# Antibody Fv mutants against a bacteriophage protein

Target, a bacteriophage protein (residues written without a prefix): MKIVTRMEAAKSGLNRFYTGKPCRNGHIAERYVINGTCVECANNSAKRHSNEFVMALRAAQGDV

Starting Fv (H: heavy, L: light, each chain numbered sequentially): VH: QITLKESGPTLVKPTQTLTLTCTVSGFSLTSYNVNWIRQPPGKALEWLGVINHLGQKFYNAAFMSRLTITKDNSKNQVVLTMNNMDPVDTATYYCARDSDPRSGSELDYWGQGTLVTVSS VL: DIQMTQSPSSLSASVGDRVTITCKASQDIDYNLAWYQQKPGKAPKLLIYDAYFRHTGVPDRFSGSGYGTDFTFTISSLQPEDIATYFCQQSLGDELTFGQGTKLEIK

In silico complex, binder last:
């Protein structure tokens, strides 16, 4: 992965950039330009909470 | 039983270096990340930094010039060093662990905290 | 970094009241939000993670909702032991940030 700053990637129309450094959890991964988050962390978080049944239940119960 | 406990001096003079130790039990420092957080009296919590399960360190940009976090996995200890203390650094200092070293950054277990007063 | 703005700063309510606290993120954080209770002189305690889920042992009267930038924490029927400061924390970024807290008192 080529090291590119967040601003350089944004100006080039890219959705991701690579800092050359690990994230807080130690992932060697790209980051999203829009929010600076580690792509691997985001994928793991999405897997943790991507069950469609669980998401529907959260939405229904969150109104209480 | 998962526990974290902060220890170190409670009174520090301006310009001195603060060293605090977080001693953990019930989990391995090779499996979880440990954060340092502080809370000035009556004020909001401030995240200082984290040392992850791999030993890599990440600091709040506002403090990174005077902050060092280290650990000893075999002694179950995480150490915070903060240089050039000032009275505005008076706060309760906490260590706390991430619940999930892969993704989440919610802090499921906290130490009781230790109040550090910085005054002449 | 991701700023968290919490309201109100303080709140006074009676036992049995429904209490609502809000938290706003400066950018979209999806569901990556936690709520904490801090009783006077004590360390914070995790109540809600991923905006919705109660942490183990947390009573049913505590709930959370929201997505994106706007989040709500609710106590459905206030109890005397709920006197505390409550605060949110974004869990999305490398650097953690906290709301300034809401001090809850009983009338």
């Amino acid at each position: 992965m080529k090291i590119v700053t967040r601003m350089e990637a944004a100006k080039s129309g890219l959705n991701r950039f690579y800092t050359g450094k690990p994230c807080r959890n130690g992932h060697i991964a790209e980051r999203y330009v829009i929010n600076g988050t580690c792509v691997e962390c985001a994928n793991n978080s999405a897997k943790r909470h991507s069950n469609e049944f669980v998401m529907a239940l959260r939405a229904a119960q969150g109104d209480v | 039983q998962i526990t974290l406990k902060e220890s170190g001096p409670t009174l520090v003079k301006p310009t001195q270096t603060l060293t605090l130790t977080c001693t953990v039990s019930g989990f391995s420092l090779t499996s979880y990340n440990v954060n340092w957080i502080r809370q000035p009296p009556g004020k909001a919590l401030e995240w200082l930094g984290v040392i992850n399960h791999l030993g890599q360190k990440f600091y709040n940009a506002a403090f990174m010039s005077r902050l060092t976090i280290t650990k000893d996995n075999s002694k179950n200890q995480v150490v915070l060093t903060m240089n050039n203390m000032d009275p505005v650094d008076t706060a309760t200092y906490y260590c706390a662990r991430d619940s999930d070293p892969r993704s989440g950054s919610e802090l499921d277990y906290w130490g009781q905290g230790t109040l550090v007063t910085v005054s002449s | 970094d991701i700023q968290m703005t919490q309201s109100p700063s303080s709140l006074s309510a009676s036992v049995g009241d429904r209490v609502t606290i809000t938290c706003k993120a400066s950018q979209d954080i999806d569901y990556n939000l936690a709520w904490y209770q801090q009783k006077p002189g004590k360390a914070p305690k995790l109540l809600i993670y991923d905006a919705y889920f109660r942490h183990t042992g947390v009573p049913d009267r505590f709930s959370g909702s929201g997505y994106g930038t706007d989040f709500t924490f609710t106590i459905s029927s206030l109890q005397p032991e709920d006197i505390a400061t409550y605060f949110c924390q974004q869990s999305l970024g490398d650097e953690l940030t906290f709301g300034q807290g809401t001090k809850l008192e009983i009338k």

All structures and outcomes below are computed predictions, plausible but not verified by measurement.

## H:D100E + H:R102Q

Against the target, H:D100E + H:R102Q made for a worse predicted binder. In CDR-H3, H:D100 had formed a salt bridge with target R48, and the H:R102 backbone had hydrogen-bonded to N44. The replacements only grazed the target, and neighbouring H:S103 lost its packing against N44 and S45. Neither mutation could be blamed alone, and the starting Fv remained the reference.

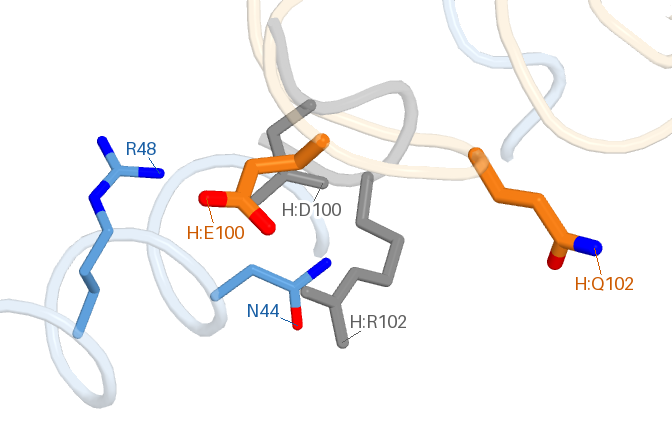
H:D100E + H:R102Q near N44 and R48, with old side chains gray, new ones orange and target residues blue. In every panel, a dashed line is a polar contact in that particular model; the text follows the consensus of the predictions, so the two can differ.

## H:N52Q

Predicted binding worsened with H:N52Q. The longer CDR-H2 amide still hydrogen-bonded to the R24 backbone, but the pose shifted. Bonds from H:N33 to N25 and from H:N35 to R24 disappeared, and new light-chain bonds to S45 and R48 apparently did not compensate.

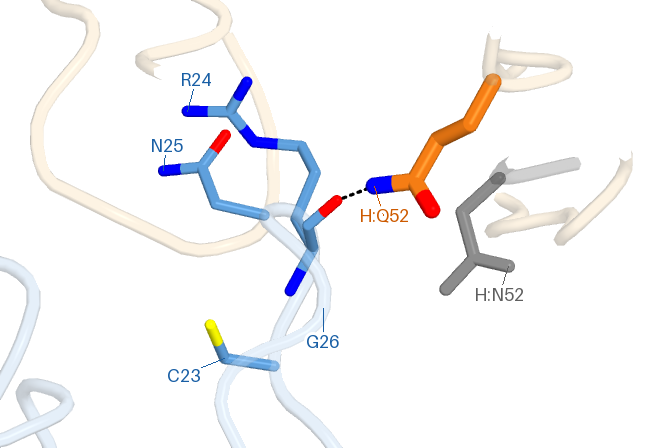
H:N52Q beside target C23, R24, N25 and G26.

## L:D94L

With L:D94L applied, modelled binding was greatly reduced. This CDR-L3 aspartate had formed a salt bridge with R31 and held R24 through packing and a backbone hydrogen bond. Leucine cannot pair with a charge, which may have mattered, but the mutant could not be placed reliably on the target, so its contacts were unknown.

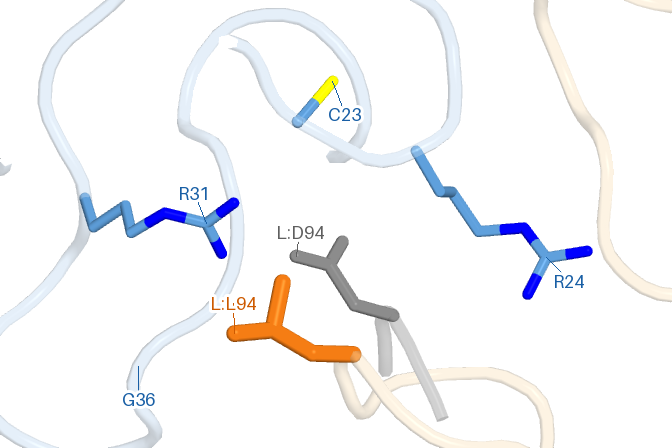
L:D94L overlaid on the reference pose, with target C23, R24, R31 and G36.

## H:R102N

Per the model, H:R102N probably enhanced recognition of the target, and the mutant became the reference. The backbone hydrogen bond to N44 survived, and the H:S103 backbone gained one to N25. Since position 102 bound through its main chain, the smaller, neutral side chain may have helped by letting the loop settle.

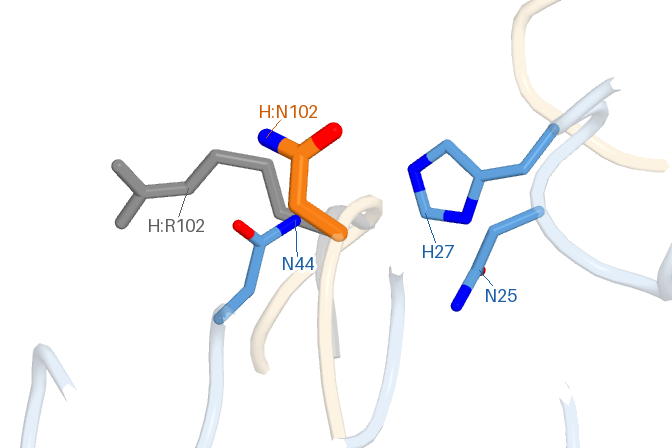
H:R102N with target N25, H27 and N44.

## H:D98W + H:S103T

H:D98W + H:S103T seemed to diminish predicted affinity. In CDR-H3, tryptophan gave up the salt bridge to R24 for a glancing contact, and H:N35 and H:V50 also let go of that arginine. H:T103 hydrogen-bonded to the C41 and S45 backbones instead of N25, while H:D100 lost its bridge to R48. Disruption around R24 was a plausible cause, though this pair could not establish it.

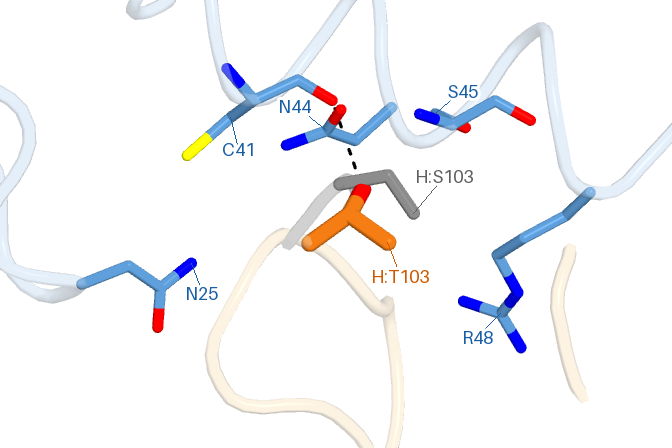
H:S103T from the double mutant, with target N25, C41, N44, S45 and R48.

## H:S99A + H:S103T

The model suggested that H:S99A + H:S103T left affinity about where it was, and the reference stood. H:S99 had only brushed R48, so alanine had little to lose. H:T103 kept the serine's contacts and added packing and a hydrogen bond with R48. H:D100 lost its R48 salt bridge while L:Y49 gained a bond to E52, perhaps an even trade.

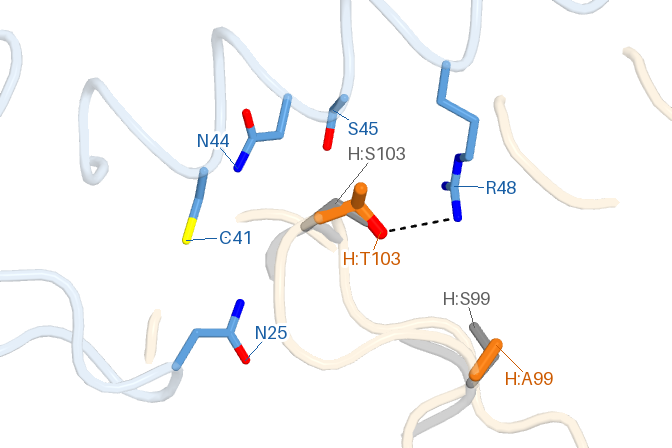
H:S99A + H:S103T with target N25, C41, N44, S45 and R48.

## L:N32L + L:G93L

L:N32L + L:G93L made for a better predicted binder, and both mutations were carried forward. Position 32 in CDR-L1 stayed marginal to S45. In CDR-L3, leucine replaced a glycine that had hardly reached R24 and rested against G36, while adjacent L:L92 took over packing on N35 from L:Q27. The added nonpolar contact offered an explanation, but neither leucine was tested alone.

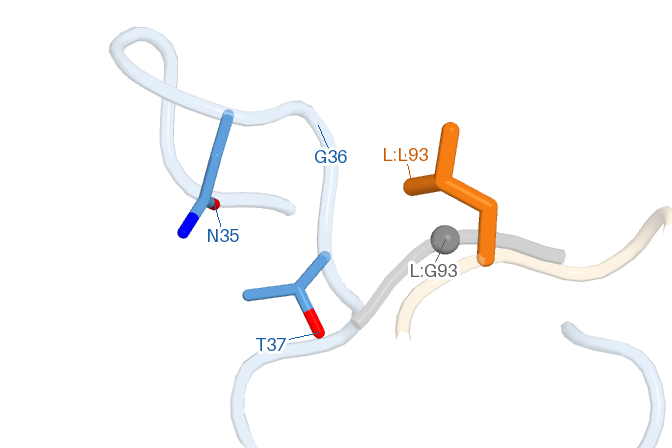
L:G93L beside target N35, G36 and T37.

## H:S103T

Computed binding held about steady with H:S103T alone, and the mutation was not kept. Serine and threonine made the same contacts with N25, N44, S45 and R48, so the extra methyl appeared tolerated but idle. This pointed to tryptophan as the likelier problem in H:D98W + H:S103T.

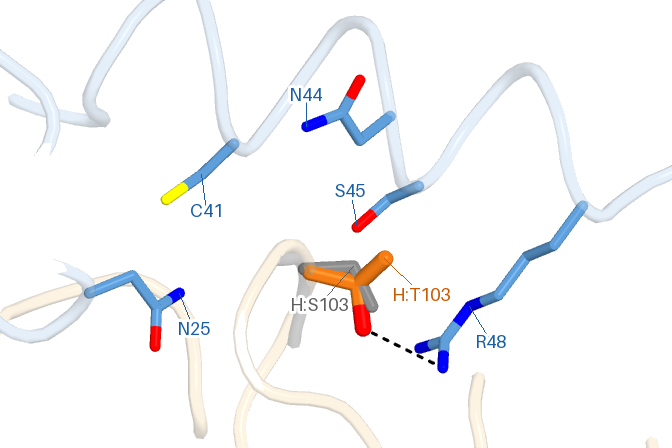
H:S103T among target N25, C41, N44, S45 and R48.

## L:D94L on the updated reference

With L:D94L applied to the updated reference, expected binding fell sharply. Leucine still lay against R24, but the hydrogen bonds to that residue, the C23 contact and the R31 salt bridge were gone. A similarly shaped side chain apparently could not stand in for the carboxylate.

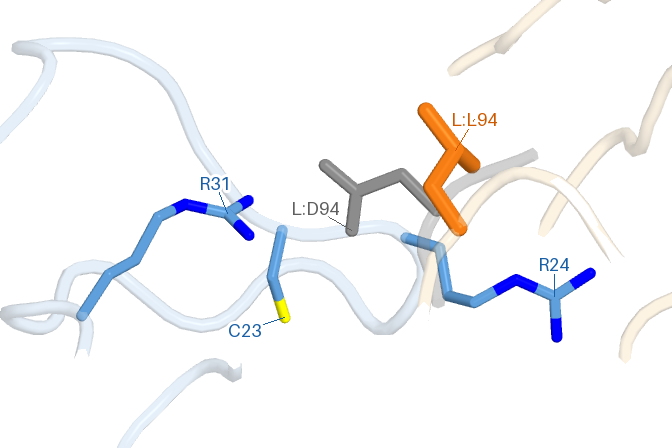
L:D94L with target C23, R24 and R31.

## H:G104H

Per the model, H:G104H probably improved recognition, and it joined the reference. The CDR-H3 glycine had offered only a backbone hydrogen bond to S45. Histidine kept it, packed against C41, A42 and S45, hydrogen-bonded to T37 and S45, and added a backbone bond to R48. A ring that both fills space and bonds to hydroxyls seemed to suit this patch, outweighing losses that included the H:E106 salt bridge to R48.

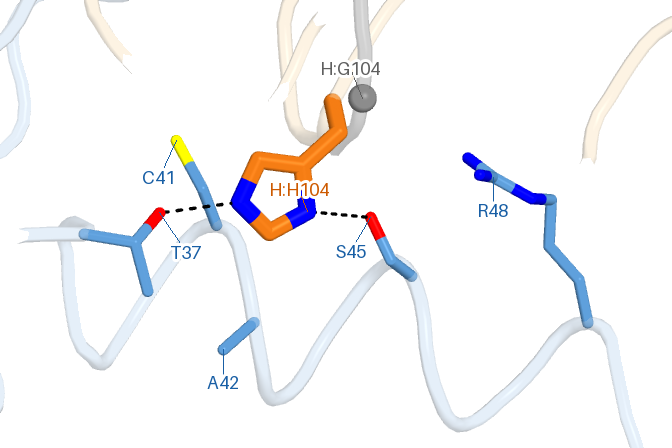
H:G104H with target T37, C41, A42, S45 and R48.

## L:D94W

L:D94W appeared to lower modelled affinity. Tryptophan retained packing and its own backbone's bond to R24, but lost the bond to the R24 backbone, the C23 contact and the R31 salt bridge. Aromatic bulk seemed a poor exchange for negative charge beside these arginines.

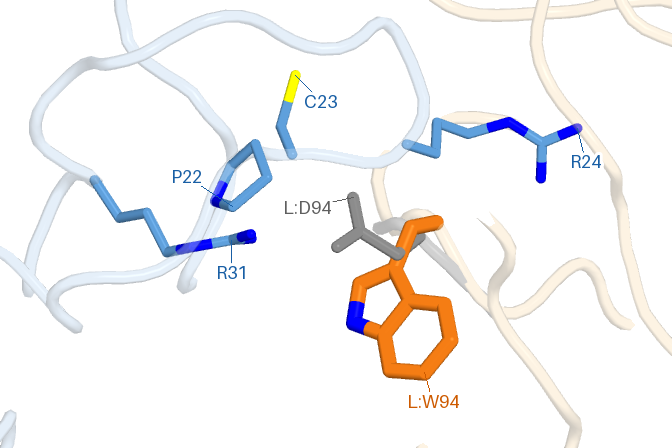
L:D94W with target P22, C23, R24 and R31.

## H:D98R

The model suggested that H:D98R left affinity lower than before. The salt bridge to R24 gave way to a positive charge close beside it, which was presumably repulsive. Despite a new hydrogen bond to N25, H:N35 and H:V50 lost their hold on R24, as they had in the mutant containing H:D98W.

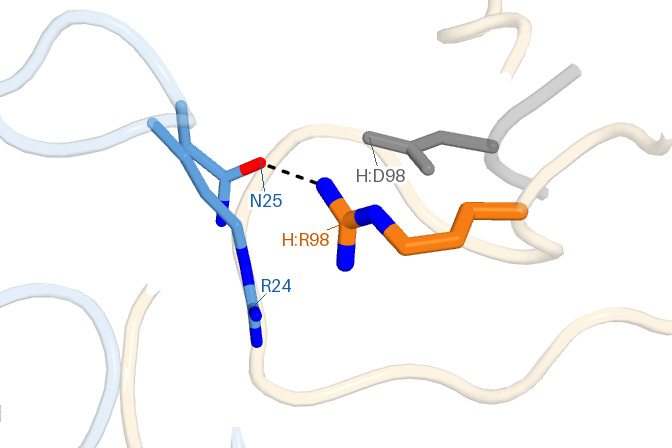
H:D98R beside target R24 and N25.

## L:L92H

Against the target, L:L92H made for a poorer binder in the model. Histidine preserved the leucine's packing on N35 and T37 and its backbone bond to T37, and H:E106 regained its R48 salt bridge. The contacts did not explain the decline.

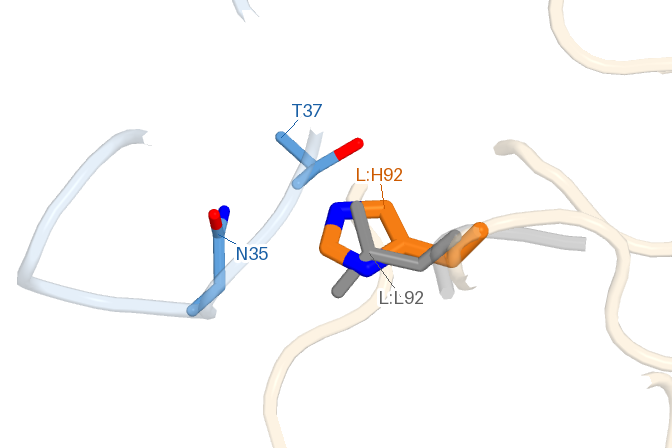
L:L92H beside target N35 and T37.

## L:L92D

Predicted binding worsened greatly with L:L92D. Aspartate touched and hydrogen-bonded to T37, but the N35 packing and the backbone bond to T37 were lost, as was the bond from H:H104 to T37. Together with the histidine result, this suggested a preference for a nonpolar side chain here.

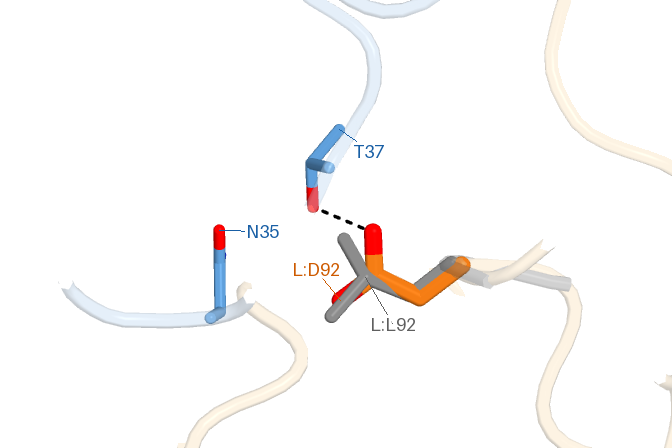
L:L92D beside target N35 and T37.

## L:Q27S + L:D94M

With L:Q27S + L:D94M applied, computed binding was reduced. The shorter serine in CDR-L1 no longer reached the N35 backbone, and L:L93 came off G36. Methionine, like tryptophan, kept packing and a backbone bond to R24 but lost C23 and R31. The two mutations were not separated, though every mutant lacking L:D94 fared worse.

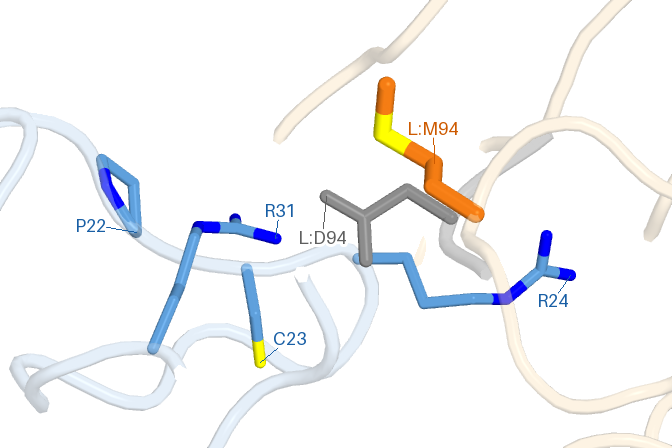
L:D94M with target P22, C23, R24 and R31.

## L:D50F

Per the model, L:D50F probably strengthened recognition, and it was kept. The CDR-L2 aspartate had formed a salt bridge with R48 and a hydrogen bond with H49. Phenylalanine instead lay against S45, R48 and H49, while H:E106 paired with R48 and framework L:Y49 bonded to E52. Light-chain contacts with target L57 and R58 were lost. This helical face seemed to favor an aromatic cover, with another acid available for R48.

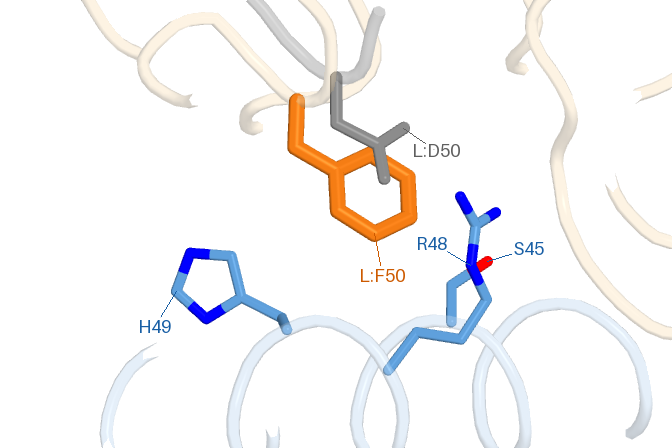
L:D50F with target S45, R48 and H49.

## H:R102N + H:G104H + L:N32L + L:D50F + L:G93L

The best design combined these mutations. It was predicted to bind far better than the starting Fv, with a confidently modelled interface.

Final Fv: VH: QITLKESGPTLVKPTQTLTLTCTVSGFSLTSYNVNWIRQPPGKALEWLGVINHLGQKFYNAAFMSRLTITKDNSKNQVVLTMNNMDPVDTATYYCARDSDPNSHSELDYWGQGTLVTVSS VL: DIQMTQSPSSLSASVGDRVTITCKASQDIDYLLAWYQQKPGKAPKLLIYFAYFRHTGVPDRFSGSGYGTDFTFTISSLQPEDIATYFCQQSLLDELTFGQGTKLEIK

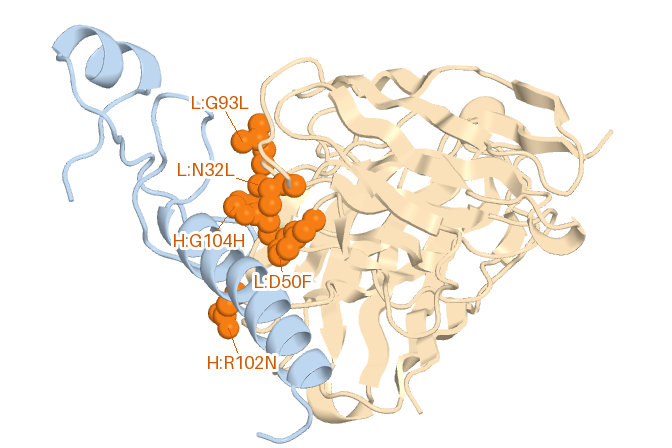
The final complex, with the target pale blue, the binder pale orange and side chains that differ from the start as orange spheres.

## What the target wanted from a binder

The predictions favored acids facing the target's loop arginines: H:D98 for R24 and L:D94 for R31. Around R24, they favored the short amide of H:N52, in a site also lined by H:N35, H:V50, H:F58 and L:L96. Along N35 to T37, they preferred leucine at L:92 and possibly at L:93, which was tested only with L:N32L.

Against the helix from C41 to H49, the preferred residues were asparagine at H:102, serine or threonine at H:103, histidine at H:104 and phenylalanine at L:50, with H:E106 balancing R48. The changes to avoid were hydrophobic replacements for L:D94, positive charge or probably bulk at H:98, a longer amide at H:52, and polar or especially acidic residues at L:92.